# Mutating a minibinder against a bacterial nucleotidyltransferase domain-containing protein

The target is a bacterial nucleotidyltransferase domain-containing protein.

Target sequence: MLLRNLSSRRGLQGITEVTTDIILPPEQLELVLSLTRAHLPGVEVLAYGSRVRGNPRRYSDLDLVAFTAPGQSLRANDLREAFEESDLPIRVDLFLWDEIPDSFHRQIEQEYAVLQRAGESVATPTY

Starting binder sequence: ESVLDRIIRIAREVKDREKRAKEIYRLLEEEGYSEKARELLKKGGFNSKRGIFEALWIVEEAERQ

Computed backbone of the complex, before any changes:
């Protein structure tokens, strides 16, 4: 919920409405997207870290955070294994939002890209 | 610069994972978290993203007091 509000605020300002600027070769990005949709369908996933800030090293990790519902942790683990077993030449670090300390949440909130949007429309009211 | 900000900066800027882990460990020692830093080292250390997050949790918990 909190990150959805921040994403809406940034999207509403227009400066980030087309900022899918994850620095990754297209074939690798397609594979990441495919695996993410297969294992966490409809789950919001953000990228952060050097591949979003614009200064990755050749072998820099792809840092991902997922906003899973309760009970989806096994699916998140399956996705981690799928990344490891894939042809990706880089490591993908996937964490759940609640696995990341509050002090690091602000870091992500300031510099992220959307990898996968949640399956719900933005018109759906919060519960 | 807060201790939390220093850990985050080290995590962002130090590329060599072993060097990064050592710097975070030394920082925790300097700031009075030696016992908890040793416990984390036994659990797998600071050279992974999870280890960095655990270091941040150590400091966050202490600062809640």
């Amino acid at each position: 919920m909190l990150l959805r509000n921040l994403s809406s605020r940034r999207g509403l300002q227009g400066i980030t409405e087309v900022t899918t600027d994850i620095i990754l070769p297209p074939e690798q990005l397609e594979l990441v997207l495919s695996l993410t949709r297969a294992h966490l369908p409809g789950v919001e996933v953000l990228a952060y870290g050097s591949r979003v800030r614009g200064n990755p090293r050749r072998y820099s990790d792809l840092d991902l955070v997922a906003f899973t519902a309760p009970g989806q942790s096994l699916r998140a683990n399956d996705l981690r294994e799928a990344f490891e077993e894939s042809d990706l030449p880089i490591r993908v670090d996937l964490f759940l939002w609640d696995e990341i300390p509050d002090s690091f949440h602000r870091q992500i909130e300031q510099e992220y890209a959307v990898l996968q949007r949640a399956g719900e429309s933005v018109a759906t009211p919060t519960y | 610069e807060s201790v939390l900000d220093r850990i985050i900066r080290i995590a962002r800027e130090v590329k060599d994972r072993e060097k990064r882990a050592k710097e975070i460990y030394r920082l925790l020692e300097e700031e009075g978290y030696s016992e908890k830093a040793r416990e984390l080292l036994k659990k797998g250390g600071f050279n992974s993203k999870r280890g960095i997050f655990e270091a941040l949790w150590i400091v966050e918990e202490a600062e809640r007091q």

Every structure here is computed, and every reported effect reflects how a model rates the interface, with nothing measured.

## 1. R17M and E60K

With R17M and E60K, the binder is far less likely to bind, by the model. In the parent (the best design so far), R17 in helix 2 forms a salt bridge with target D61. E60 in helix 4 hydrogen-bonds to the backbone of target D102 and S103 and to the S103 side chain. Methionine has no charge and lysine cannot accept hydrogen bonds, so either mutation could be responsible. The model cannot place the variant reliably, and the parent stays.

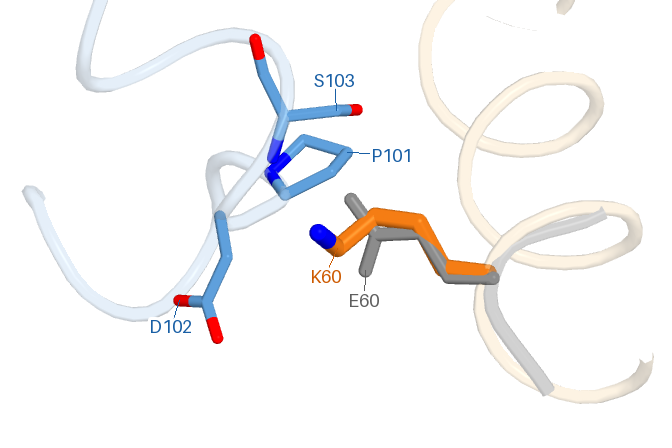
E60K laid onto the parent's pose near target P101, D102 and S103, with the old side chain gray, the new one orange and target residues blue. These views use one predicted model apiece and draw its polar contacts as dashes; some don't hold up in repeat predictions, and the text doesn't count them.

## 2. L4I and E60D

Predicted affinity decreases sharply with L4I and E60D, and both are dropped. In helix 1, I4 rests against target S103 as leucine did. D60 keeps a hydrogen bond to S103 but loses the backbone bonds and its packing on target P101 and S103, while binder W57 loses contact with target E99. Aspartate has glutamate's charge but is one carbon shorter, which suggests that reach matters here.

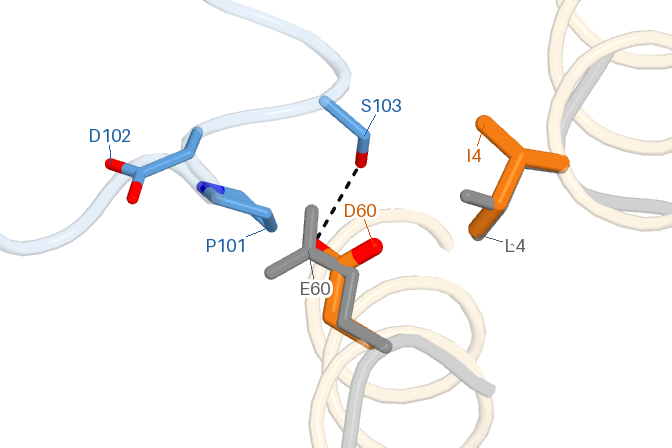
E60D and L4I, with target P101, D102 and S103.

## 3. K15R and E60K

The variant carrying K15R and E60K comes out far behind in the prediction. K15R keeps a positive charge in a binder loop near target R57, while E60K again removes the carboxylate that binds the backbone of target D102 and S103. There is no dependable pose to inspect, but two setbacks sharing E60K make it the likelier cause. The parent is unchanged.

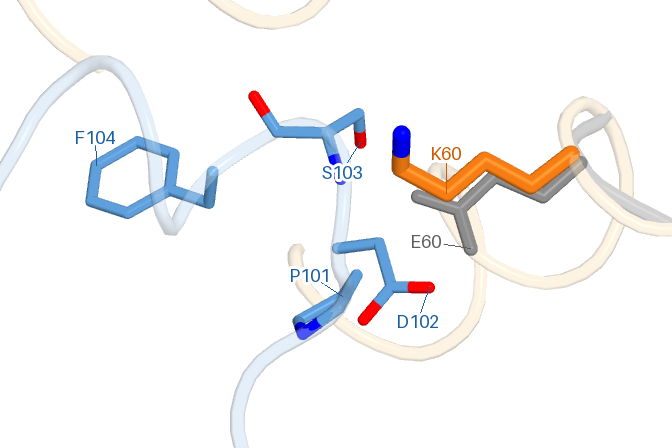
E60K overlaid on the parent's pose, beside target P101, D102, S103 and F104.

## 4. I8K and L56I

Combining I8K with L56I makes binding much less likely, by the model. In the parent, I8 of helix 1 packs against target S103, F104 and Q107, and L56 of helix 4 against target P101 and F104. Lysine brings a charge to this largely nonpolar contact and may be the more disruptive change, though the variant's uncertain placement leaves that open. Neither mutation is kept.

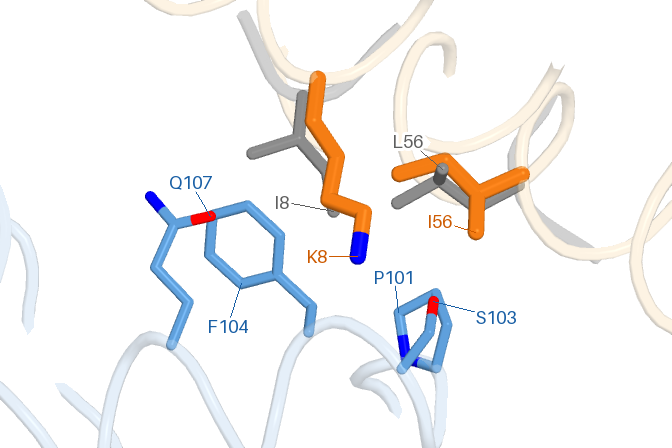
I8K and L56I, with target P101, S103, F104 and Q107.

## 5. W57T and E60R

W57T with E60R brings a large decrease in predicted affinity. The parent's W57, in helix 4, lies against target E99 and P101, a surface that little threonine could hardly cover. Arginine at 60, like lysine, cannot accept hydrogen bonds from the target backbone. Both losses may contribute. No convincing complex emerges, and the parent remains.

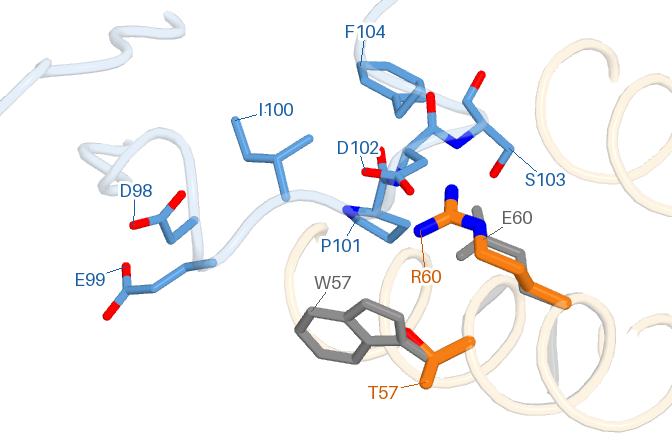
E60R and W57T laid onto the parent's pose, along target D98 to F104.

## 6. K22R and W57Y

With K22R and W57Y, the variant comes out ahead in the prediction. Binder position 22, in helix 2, has no lasting target contact with either residue. Y57 keeps an aromatic ring against target P101 and replaces tryptophan's packing on E99 with a hydrogen bond to that residue's backbone. Binder E60 also no longer sits close to the like charge of target D102. The new bond is a plausible source of the gain, though K22R may contribute. Both mutations enter the parent.

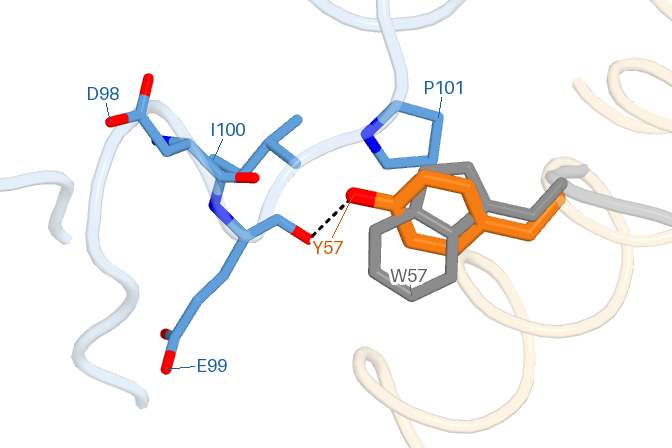
W57Y, with target D98, E99, I100 and P101.

## 7. R17K and A21G

Predicted affinity increases with R17K and A21G, both in helix 2. K17 forms the same salt bridge to target D61 as arginine, so either basic side chain can serve this acidic loop residue. Neither alanine nor glycine at 21 touches the target consistently. The contacts do not explain the improvement. This variant becomes the parent.

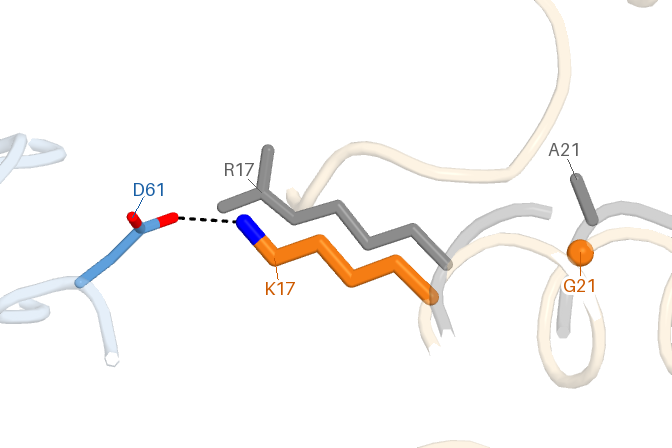
R17K and A21G, with target D61.

## 8. L40V and L56T

L40V and L56T together make the binder more likely to bind, by the model. Position 40, in helix 3, stays clear of the target, and T56 still packs on target P101 and F104. Around it, binder A11 and I52 gain contact with F104, while L4 and E60 stop packing on target S103. The smaller threonine may let the helices settle around the F104 ring, although an indirect effect of V40 is possible. Both are carried forward.

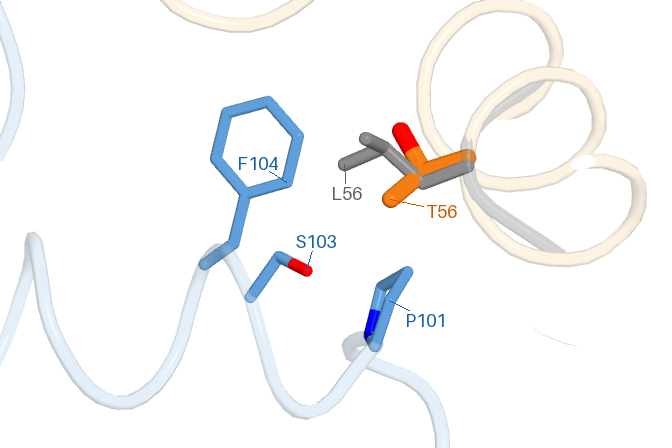
L56T, with target P101, S103 and F104.

## 9. R12E and K49W

The pair R12E and K49W falls far behind the parent in the prediction. In helix 1, R12 packs on target R53 and forms a salt bridge with E111, whereas E12 only grazes target R53 and Q107. In helix 4, W49 trades lysine's salt bridge to target D63 for a hydrogen bond, and packs on target D63, F95 and F104. The added packing apparently cannot make up for two lost salt bridges, and the variant is set aside.

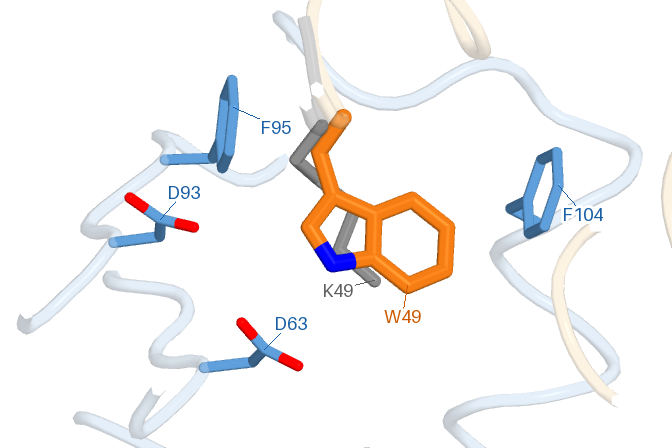
K49W, with target D63, D93, F95 and F104.

## 10. K17S and F53K

By the model, a binder with K17S and F53K is far less likely to bind. The parent's F53, in helix 4, nestles among target F95, I100, P101 and F104. Lysine would put a charge in that hydrophobic cluster, while serine at 17 gives up the salt bridge to target D61. Either could explain why the model finds no trustworthy pose. The parent stands.

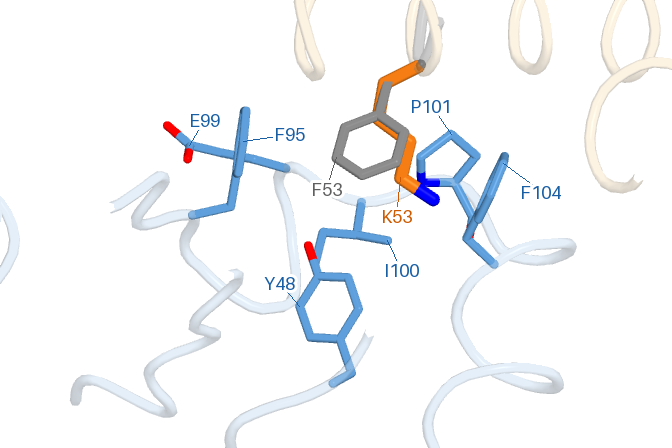
F53K overlaid on the parent's pose, among target Y48, F95, E99, I100, P101 and F104.

## 11. E60Q and R64G

Introducing E60Q and R64G decreases predicted affinity steeply, so the parent is retained. Q60 still hydrogen-bonds to target S103, but the bonds to the D102 and S103 backbone disappear. These residues begin a target helix, where exposed backbone NH groups favor a negative partner. With the aspartate variant, this suggests that both glutamate's charge and its length matter. Position 64 makes no steady target contact, though glycine could loosen the end of helix 4.

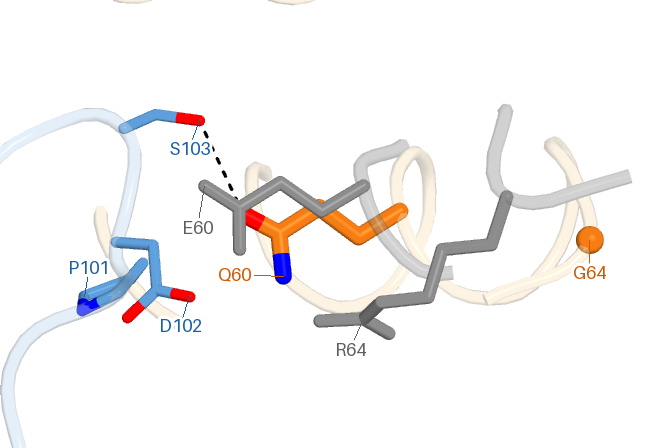
E60Q and R64G, with target P101, D102 and S103.

## 12. I8A and R50E

I8A plus R50E leaves the variant far behind in the prediction. A8 only brushes target F104 and Q107, where isoleucine packed on both and on S103, and binder R12 loses its salt bridge to target E111. In helix 4, E50 keeps arginine's packing on target F95 and removes a positive charge near target R80. The visible damage therefore points to a weaker hold by helix 1. Both mutations are discarded.

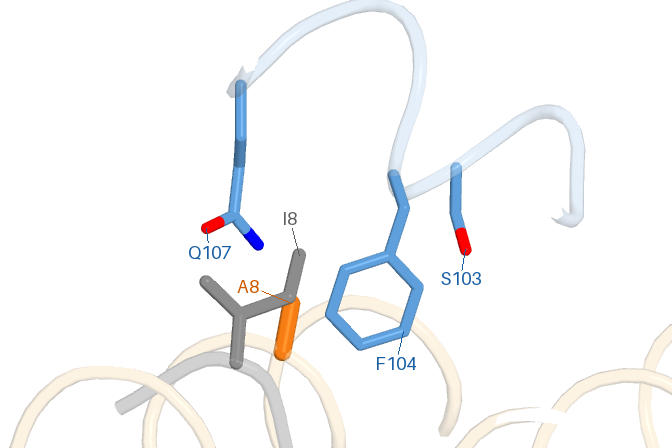
I8A, with target S103, F104 and Q107.

## 13. R50E and F53M

Predicted affinity decreases greatly when R50E is paired with F53M. In the parent, both residues lean on target F95, and F53 also reaches target I100, P101 and F104. Methionine is hydrophobic but flexible, and may fill this space less well than a flat ring. The variant's pose is too uncertain to confirm that, and the parent stays.

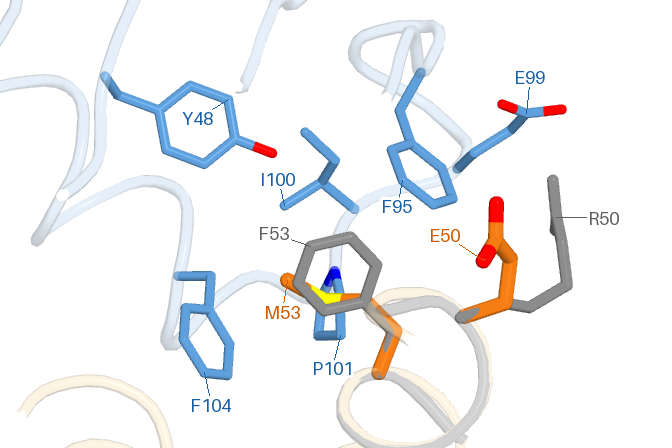
F53M and R50E laid onto the parent's pose, near target Y48, F95 and E99 to P101, and F104.

## 14. R50M and F53M

R50M with F53M is much less likely to bind than the parent, by the model, and is not kept. Methionine at 50 could in principle pack on target F95 without repelling target R80, yet again no reliable pose appears. The shared loss of the F53 ring is the simplest explanation for these two variants, although both also lack R50.

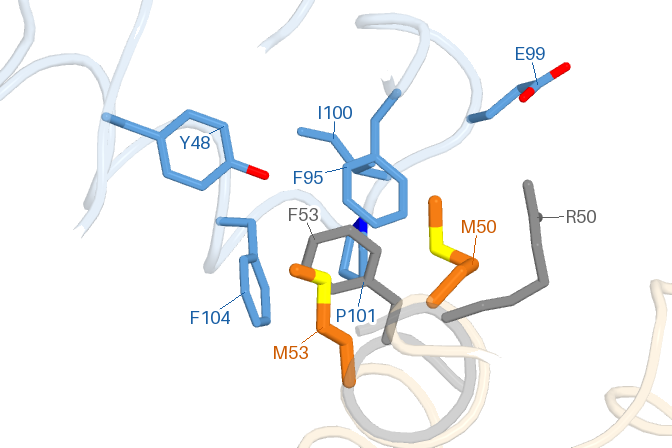
F53M and R50M, with target Y48, F95, E99, I100, P101 and F104.

## 15. A11R and K15I

In the prediction, A11R and K15I put the variant far behind. The parent's A11, in helix 1, sits against target F104, and K15 now packs on target R57. A long, charged arginine may not fit where a methyl group meets the ring, and branched isoleucine may not reproduce lysine's contact. Without a credible pose the two effects cannot be separated. The parent is unchanged.

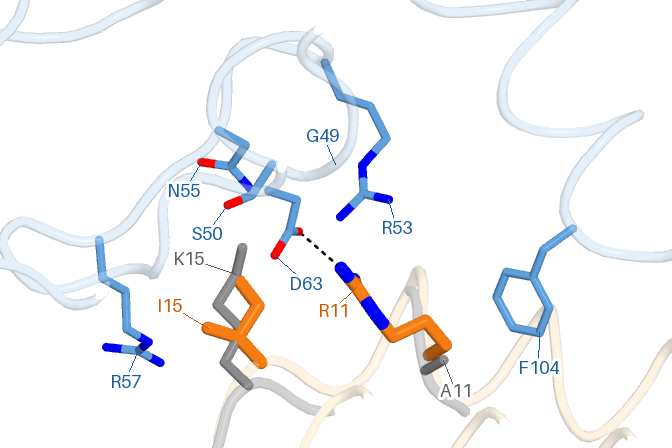
A11R and K15I, with target residues including R53, R57, D63 and F104.

## 16. I8L and A11V

Predicted affinity decreases with I8L and A11V, though less severely than with the preceding pair. L8 packs on target F104 and Q107 but misses S103, and V11 keeps alanine's contact with F104. Binder R12 no longer lies against target R53. Both mutations preserve hydrophobicity, so shape is the likely issue, perhaps through a small shift of helix 1. The parent keeps I8 and A11.

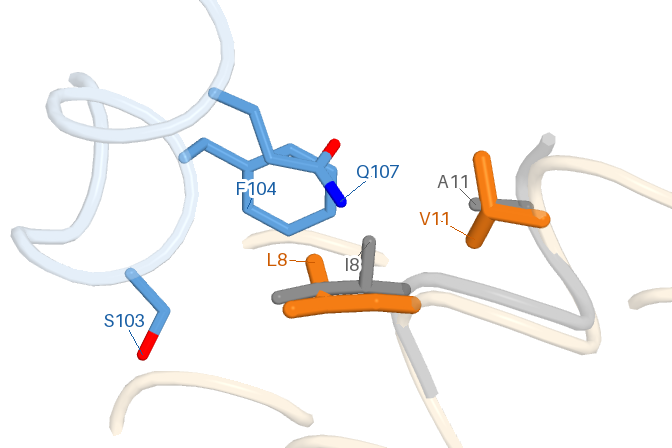
I8L and A11V, with target S103, F104 and Q107.

## 17. K49Y and F53E

The model rates a binder with K49Y and F53E far less likely to bind. Tyrosine cannot replace the salt bridge from K49 to target D63 on its strand. Glutamate at 53 would bury a charge among target F95, I100, P101 and F104, probably suiting them no better than lysine. The model settles on no clear arrangement, and neither mutation is adopted.

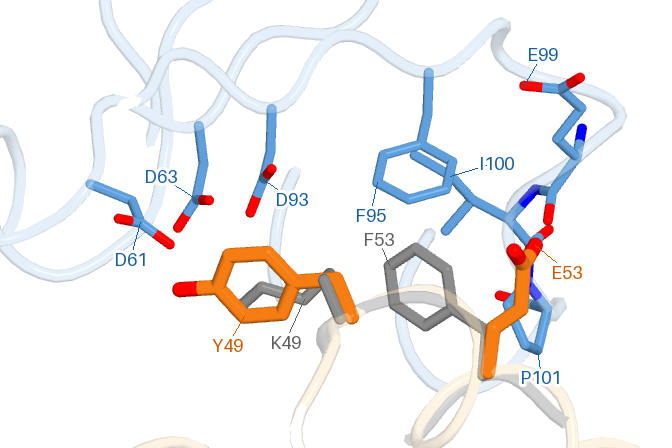
F53E and K49Y overlaid on the parent's pose, with target residues including D63, F95, I100 and P101.

## 18. I8Y and K49P

With I8Y and K49P, the variant comes out far behind in the prediction. Tyrosine may be too bulky for isoleucine's place against target S103, F104 and Q107. Proline removes the salt bridge to target D63 and could distort helix 4. These remain inferences, since the binder's position is unresolved. The parent is retained.

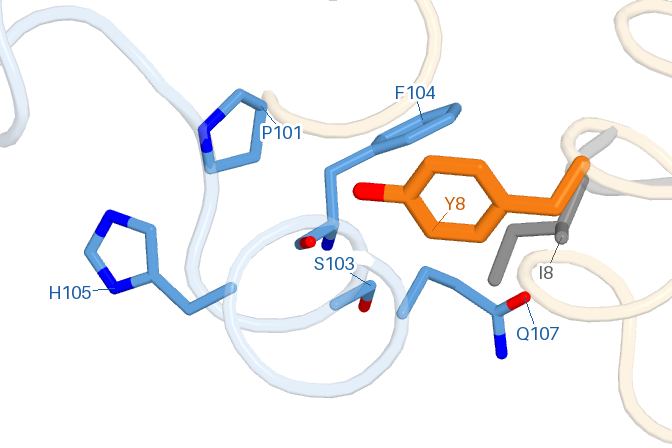
I8Y laid onto the parent's pose, near target P101, S103, F104, H105 and Q107.

## 19. R50Y and F53K

R50Y and F53K produce a large decrease in predicted affinity. Tyrosine at 50 might stack on target F95, but lysine at 53 again replaces the ring that meets the target's hydrophobic cluster. As with every other variant that replaces F53, the model offers no firm pose. The parent stays.

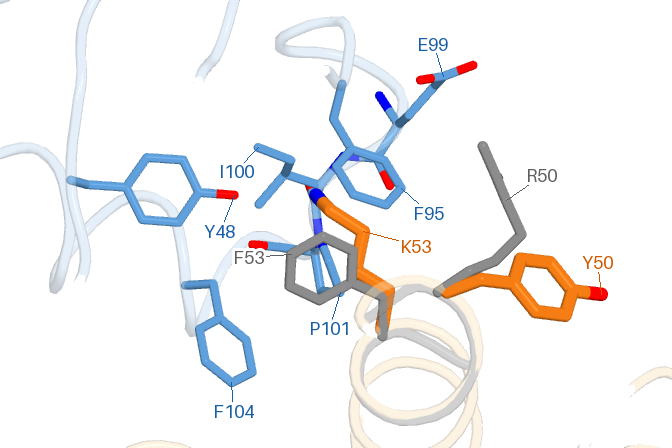
F53K and R50Y overlaid on the parent's pose, with target Y48, F95, E99, I100, P101 and F104.

## What the predictions favor for this target

The best design is variant 8, which carries R17K, A21G, K22R, L40V, L56T and W57Y. It comes out far ahead of the starting binder in the prediction, and its interface is modelled with confidence.

Final binder sequence: ESVLDRIIRIAREVKDKEKRGREIYRLLEEEGYSEKAREVLKKGGFNSKRGIFEATYIVEEAERQ

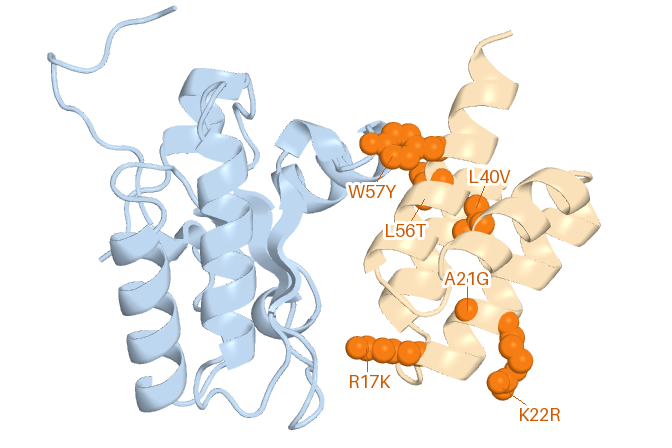
The final complex, with the target pale blue, the binder pale orange and side chains that differ from the start as orange spheres.

Because mutations come in pairs, each preference is an inference. The predictions favor a hydrophobic center, with binder F53 set among target F95, I100, P101 and F104. Binder I7, I8, A11, I52 and T56 surround F104, with isoleucine preferred at 8 and compact side chains at 11 and 56. At 57, tyrosine offers both a ring for target P101 and a hydrogen bond to the E99 backbone.

Around this center, the model favors glutamate at binder position 60, with the charge and reach to bind the backbone of target D102 and S103. It also favors basic residues facing the target's acids: binder R12 with E111, K17 with D61 and K49 with D63. Binder R50 rests on target F95, but its own importance is unsettled.

The changes to avoid, by these predictions, are replacing F53 or E60, putting charge into the hydrophobic contacts, reshaping positions 8 and 11, and giving up salt bridges for extra bulk.